# Fitting a minibinder to a Kocuria XRE family regulator

The surface our binder covers on its target, an XRE family transcriptional regulator from Kocuria, is mostly one face of a helix. Leucines and an alanine form a hydrophobic strip there, interspersed with serines and bordered by longer polar side chains. The 83-residue minibinder lays its second and third helices against it.

Target sequence: MQYLRSVLPHGTISVMTTHKQLALSIRSRMALRDMTQAGLADAIGMGRSALSARMGGSREFTFSELQAIAAALGVSLRDLLPATEEEQR

Starting binder sequence: DIEEILKKGEEALEKYDFPPSFKKFVREIIAEIRKLMKELKELLKGELTEENIKLIKIAIINIRFYVNSFIKQIKFAVEEKLQ

A model of the two together, with the target as the first chain:
């Protein structure tokens, strides 16, 4: 939980917020299904460290990885993604 | 009122039978929001340097992010229980 401790340049804030929202949605859905991060990694065929890097924001998720995660969690990809600007209004 | 929102989320956890891992997750988010609110209050007492203003803006953005995410995840979980 280092987002406040890292003083972010203005342009970086948007990228970090997007990754954090996505990661939070994934963790929430995992918690509802009592699924561990190791369990999610196994379910989508990803190494545990690779998934951890993506969840922590050091690597980006690919579209196919997000599709696999949504399927494993029993939700649509739209349910995982941050709301559009229109939906936020 | 952010604190009222957090209390209603806690009440939902006690009202519905959620998995222990979900309850732990929600309580951790609540604690993080409260920590961010405390840090924001401390920043607002300090000098209004360029650096402190940047930290205040980041704190507000992060608080807004976590509160919105908290509401969204609680609403989803409750709706799932009602099906």
């Amino acid at each position: 939980m280092q987002y406040l401790r890292s003083v972010l340049p203005h342009g970086t804030i948007s990228v970090m917020t997007t990754h954090k929202q996505l990661a939070l949605s994934i963790r929430s859905r995992m918690a509802l299904r009592d699924m561990t991060q190791a369990g999610l990694a196994d379910a989508i065929g990803m190494g545990r460290s690779a998934l951890s890097a993506r969840m922590g924001g050091s690597r980006e998720f690919t579209f196919s990885e997000l599709q696999a995660i949504a399927a494993a969690l029993g939700v649509s990809l739209r349910d995982l993604l941050p709301a559009t600007e229109e939906e936020q209004r | 009122d952010i604190e009222e929102i957090l209390k209603k989320g806690e009440e939902a956890l006690e009202k519905y039978d959620f998995p222990p891992s979900f309850k732990k997750f929600v309580r951790e988010i609540i604690a993080e929001i409260r920590k961010l609110m405390k840090e924001l209050k401390e920043l607002l007492k300090g000098e209004l340097t360029e650096e402190n203003i940047k930290l205040i803006k980041i704190a507000i953005i992060n608080i807004r992010f976590y509160v919105n995410s908290f509401i969204k995840q609680i609403k989803f979980a409750v709706e799932e229980k009602l099906q």

All structures and binding outcomes here are computed, with no affinity measurements behind them.

At the start, binder F22, F25 and I29 in helix 2 cover the strip formed by target L24, A31 and L32. Helix 3 runs alongside, reaching from target V7 to L32. Every mutation is in the binder, and each mutant is built from and compared with the best design so far.

## Helix 3 and the surface around target Q21

Binder A59, in helix 3, has no stable contact with the target. What does the larger side chain of A59I do?

Prediction: Binding is essentially unchanged, and alanine stays. The isoleucine finds no lasting partner either. The binder shifts, bringing its I58 against target S14 and letting its N62 hydrogen-bond to the backbone of target M16, with no net benefit.

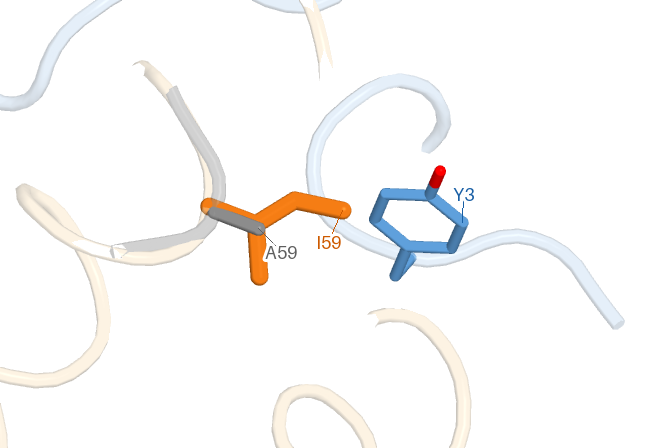
A59I near target Y3, with the old binder overlaid on the new pose, the old side chain gray, the new one orange and target residues blue. Each close-up shows one of several predicted models, with close polar atoms joined by dashes; some don't hold up in repeat predictions, and the text doesn't count them.

Binder F65 rests against target K20 and Q21. How does F65P, which puts a proline inside helix 3, fare?

Prediction: The mutant comes out ahead and becomes the best design so far. The proline only grazes target Q21, but the binder settles differently: its L43 meets target M1, its E51 forms a salt bridge with target R5, and its Y66 reaches target K20, while its P19 eases off target L32. Proline usually disrupts helices, so the gain may come from a backbone adjustment that suits this pose.

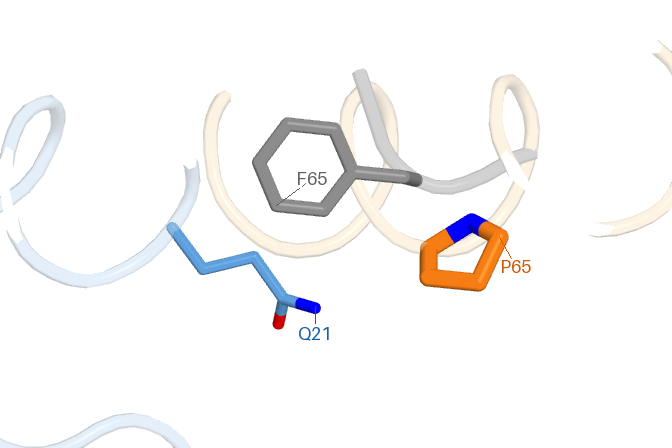
F65P beside target Q21, with the old binder overlaid on the new pose.

Next door, binder R64 makes no persistent target contact. Does R64K matter?

Prediction: The two designs come out level, and arginine stays. Lysine keeps the positive charge and likewise engages nothing, which probably explains the tie.

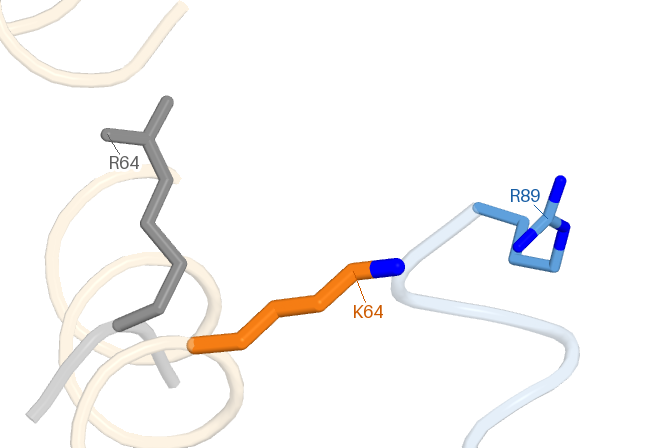
R64K with target R89.

In the current pose, binder S69 touches target Q21 and hydrogen-bonds to it. What follows when S69T adds a methyl group?

Prediction: The mutation is predicted to improve binding and is carried forward with F65P. Threonine keeps the interactions with target Q21 and adds a hydrogen bond to the backbone of target A83, while binder Q73 gains one to the backbone of target D79. The branched side chain may hold its hydroxyl in a useful orientation, helping helix 3 engage the target's C-terminal region.

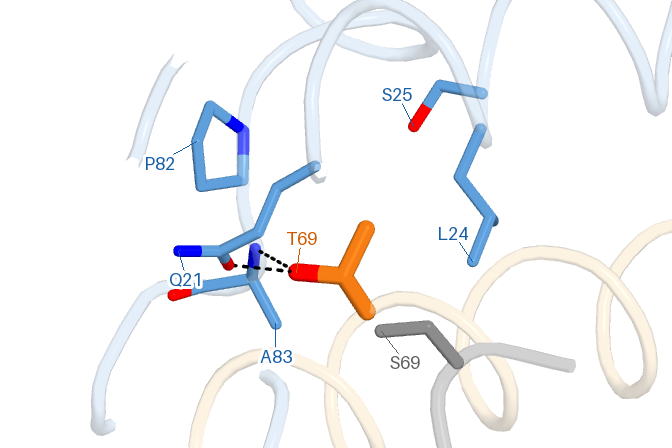
S69T among target Q21, L24, S25, P82 and A83.

## Polar contacts with the target's central helix and C-terminal region

Binder Q73 lies against target S25 and S28 and hydrogen-bonds to S25, R29 and the D79 backbone. Binder N68 touches target Q88, while E42, in helix 2, has no regular partner. What is the effect of E42F/N68Q/Q73M?

Prediction: The mutant falls far behind and is dropped. M73 retains only contact with target S28, Q68 hardly reaches target Q88, and the pose moves. Methionine cannot replace the amide's hydrogen bonds, a plausible cause, though the mutations are not separated here.

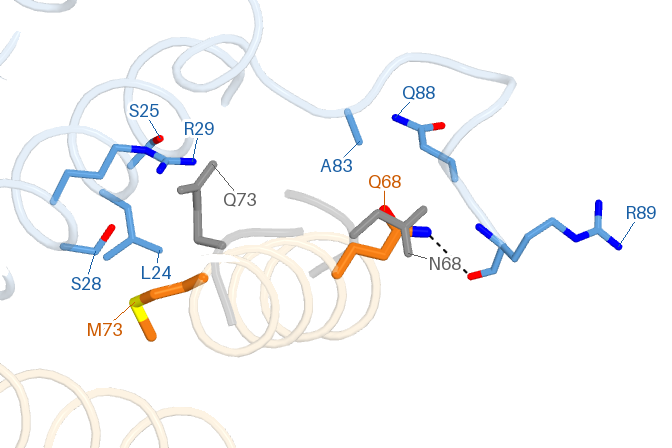
Q73M and N68Q with target residues including S25, S28, R29 and Q88.

Binder K72 hydrogen-bonds to the backbone of target R78 and L81, lies along D79, A83 and E87, and forms a salt bridge with E87. Nearby, binder N68 and T69 engage target Q88, Q21 and A83. How does N68D/T69S/K72R compare?

Prediction: It is predicted to impair binding severely and is not kept. R72 touches only target A83, D68 loses contact, and S69 just brushes target Q21 and L24. Arginine preserves the charge, but its broad tip may not fit where lysine's does. The mutant also undoes the earlier gain at position 69.

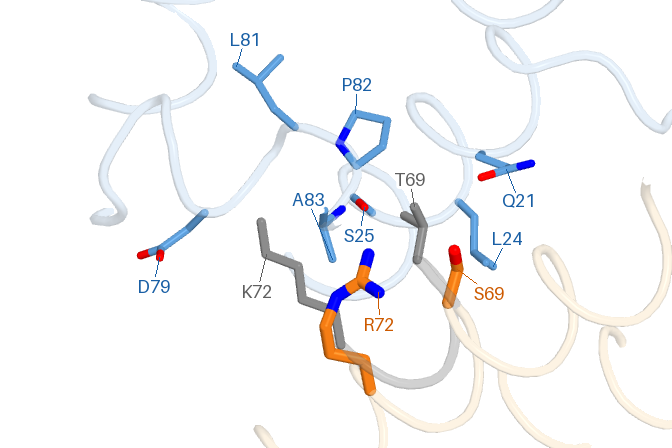
K72R and T69S with target residues including Q21, D79, L81 and A83.

Binder L36 and E39, in helix 2, have no settled target contacts at this stage, whereas K72 holds the C-terminal region. What happens with L36M/E39H/K72N?

Prediction: This mutant comes out behind and is set aside. The binder shifts, and none of the new side chains keeps hold of the target. Asparagine is neutral and probably too short to replace the lysine, although the helix 2 mutations may contribute.

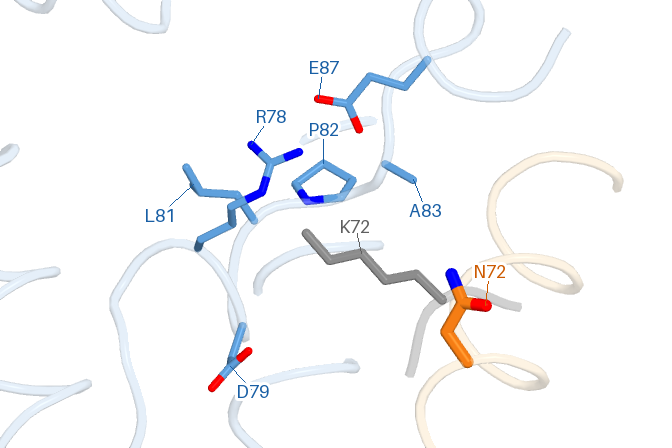
K72N with target R78, D79, L81, P82, A83 and E87.

Binder I29 leans on target L24, L36 has no firm contact, and Q73 links target S25 and R29 with D79. What does shortening them through I29V/L36V/Q73T do?

Prediction: Modelled binding drops sharply, so the mutations are discarded. V29 still reaches target L24 and V36 remains unengaged, but T73 only touches target S28. Binder K72 also loses its bond to the backbone of target R78. Threonine seems too short for glutamine's role, and the valines could loosen the binder's own packing.

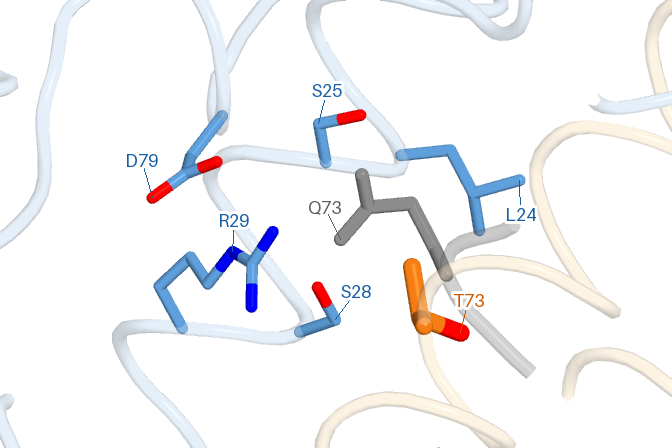
Q73T with target L24, S25, S28, R29 and D79.

## Helix 3 opposite target I13 to L24

Binder P65 makes only glancing contact with target Q21. How does P65A, with a residue that favors helices, perform?

Prediction: It comes out far behind, and proline stays. Alanine sits against target M16 and Q21, but the binder moves, separating its Y66 from target K20 and its T69 from Q21. Since both phenylalanine and alanine trail proline, backbone geometry is a likelier explanation than side-chain size.

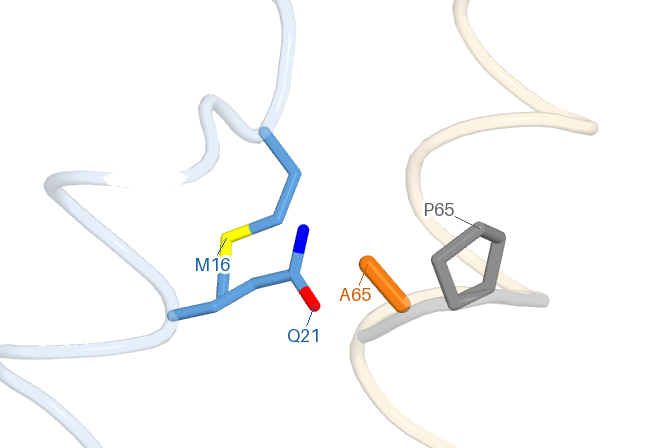
P65A beside target M16 and Q21.

On either side of P65, binder I58 contacts target I13 and binder F70 contacts target L24. Where does I58M/P65A/F70D land?

Prediction: Far behind, with no reliable bound arrangement from which to read contacts, and it is dropped. P65A is already costly alone, and placing a charged aspartate near a leucine may add to the penalty.

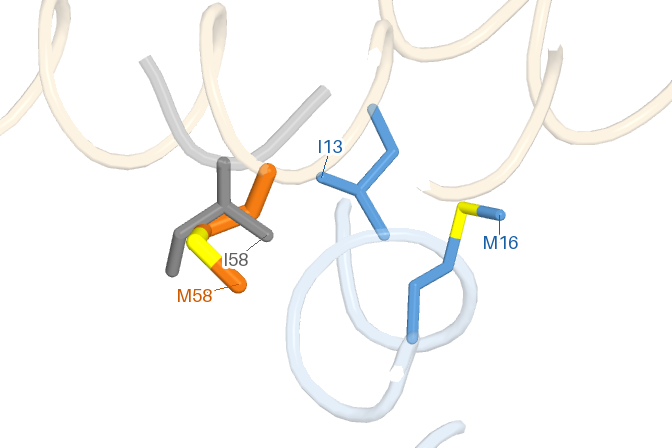
I58M near target I13 and M16, with the mutant overlaid on the earlier design's pose.

## The helix face from target L24 to L32

In helix 2, binder F22 covers target A31 and L32, and F25 spans target L24, R27, S28 and A31. Binder F70 meets L24 from helix 3. What comes of replacing these rings in F22L/F25V/F70N?

Prediction: The combination is predicted to impair binding greatly and is rejected. The binder cannot be placed with confidence. Losing so much hydrophobic bulk could weaken the interface, the fold or both, and no single mutation can be blamed.

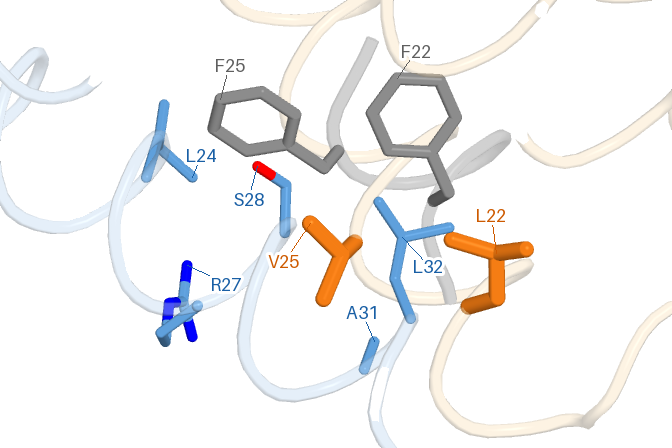
F25V and F22L with target L24, R27, S28, A31 and L32.

The amide of binder Q73 bonds to target S25, R29 and the D79 backbone. What does another polar side chain do in Q73H?

Prediction: Histidine comes out behind, so glutamine remains. H73 keeps the bonds to target S25 and R29 and the contact with S28, but misses the D79 backbone. Methionine and threonine lose that link too, suggesting that glutamine's value lies partly in bridging separate regions of the target.

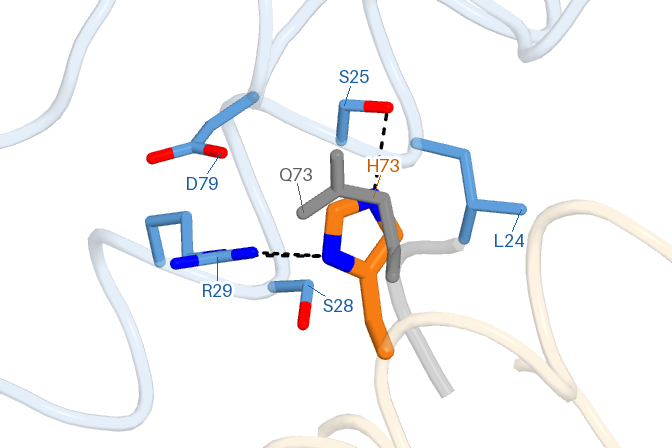
Q73H with target L24, S25, S28, R29 and D79.

Binder A77, late in helix 3, sits against target L32. How does the bulkier hydrophobic residue of A77I fare?

Prediction: Binding is expected to suffer badly, and the mutation is dropped. No dependable pose emerges. The space beside target L32 may simply be too tight for isoleucine.

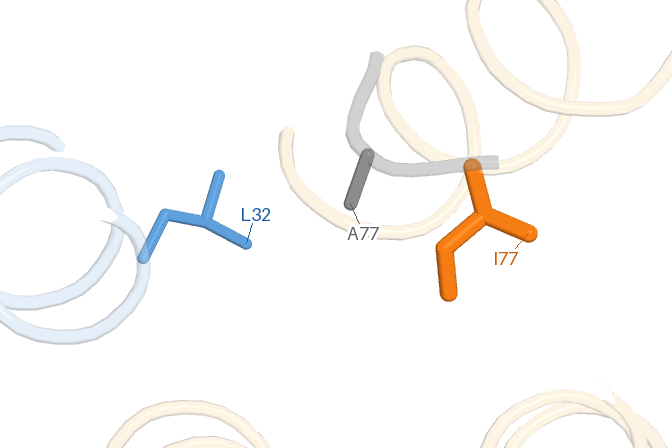
A77I beside target L32, with the mutant overlaid on the earlier design's pose.

Binder P19, in a loop, skims target A31 and L32. Binder T69 bonds to target Q21 and A83, and F76 lies over target R29 and L32. What does P19S/T69M/F76E bring?

Prediction: The mutant trails by a wide margin and is not kept. E76 forms a salt bridge with target R29 but leaves L32, M69 touches target Q21 and L24 without hydrogen bonds, and S19 grazes target A31. The new charge pair apparently cannot offset the combined losses.

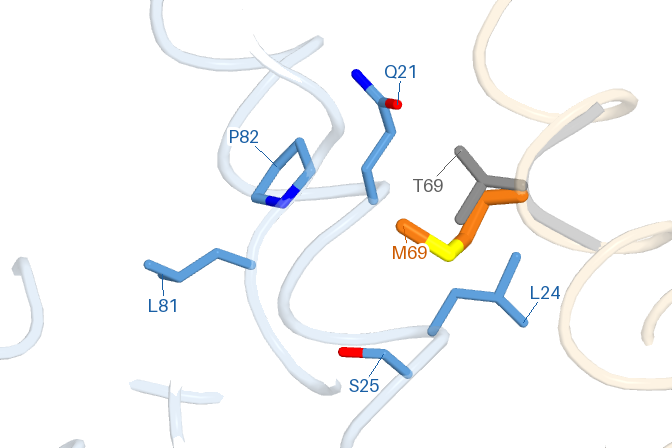
T69M near target Q21, L24, S25, L81 and P82, with the old binder overlaid on the new pose.

Binder A77 presents just a methyl group to target L32. What if A77Y offers an aromatic ring?

Prediction: This is predicted to impair binding heavily, leaving no trustworthy pose, and alanine stays. Together with A77I, it suggests little room for a large side chain here.

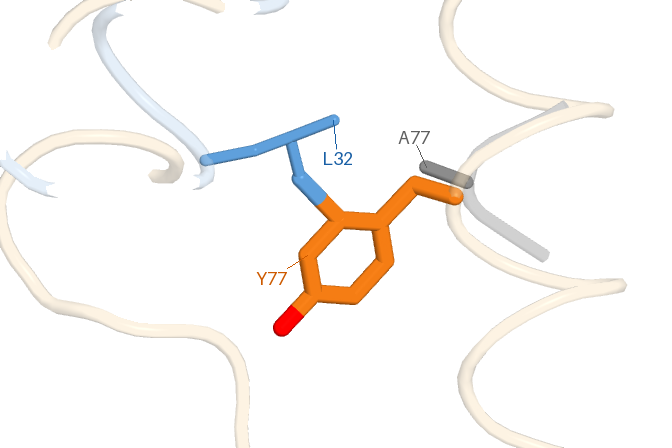
A77Y beside target L32.

Binder F25 spreads over target L24, R27, S28 and A31, while E42 in helix 2 and N52 in helix 3 lack stable target contacts. How does F25L/E42F/N52R do?

Prediction: The mutant comes out ahead, and all three mutations are kept. L25 touches only target R27 and S28, and neither F42 nor R52 engages the target. Elsewhere, binder P19, F22 and E39 gain contacts with target L32, S28 and M1, respectively, while binder F70 leaves target L24. Leucine may let helix 2 settle differently, but the credit belongs to the combination.

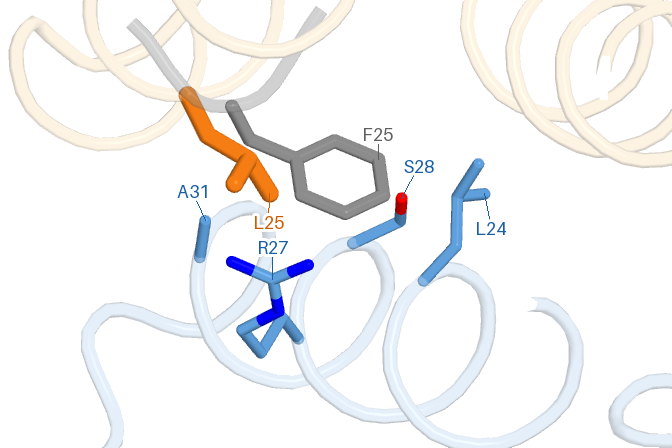
F25L with target L24, R27, S28 and A31.

## The whole interface

The best design overall carries F25L/E42F/N52R/F65P/S69T. It comes out far ahead of the start in the prediction, with a confidently modelled interface.

Final binder sequence: DIEEILKKGEEALEKYDFPPSFKKLVREIIAEIRKLMKELKFLLKGELTEERIKLIKIAIINIRPYVNTFIKQIKFAVEEKLQ

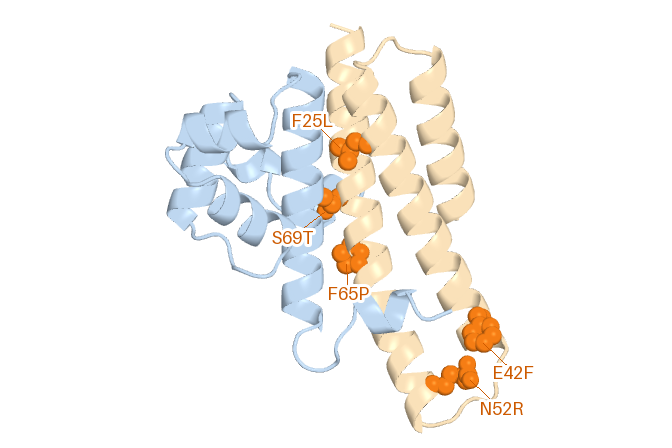
The final complex, with the target pale blue, the binder pale orange and side chains that differ from the start as orange spheres.

The predictions favor hydrophobic cover for the target's strip from L24 to L32, supplied by binder F22, L25, I29, Y66 and F76, with a small alanine at 77. Position 25 need not be aromatic, at least alongside F42 and R52. At the edges, binder S21 bonds to target D34, binder E32 pairs with target K20, and binder K35, L36 and E39 cover the target's N-terminus, though none of these contacts is tested alone.

Along helix 3, they favor proline at 65, apparently to set the pose, followed by polar residues with the reach to bond to the target's C-terminal backbone: threonine at 69, lysine at 72 and glutamine at 73. The case for lysine rests on combined mutants. They argue against bulk at 77, stripping several aromatic rings at once, and substitutions that preserve charge or polarity but give up those backbone hydrogen bonds.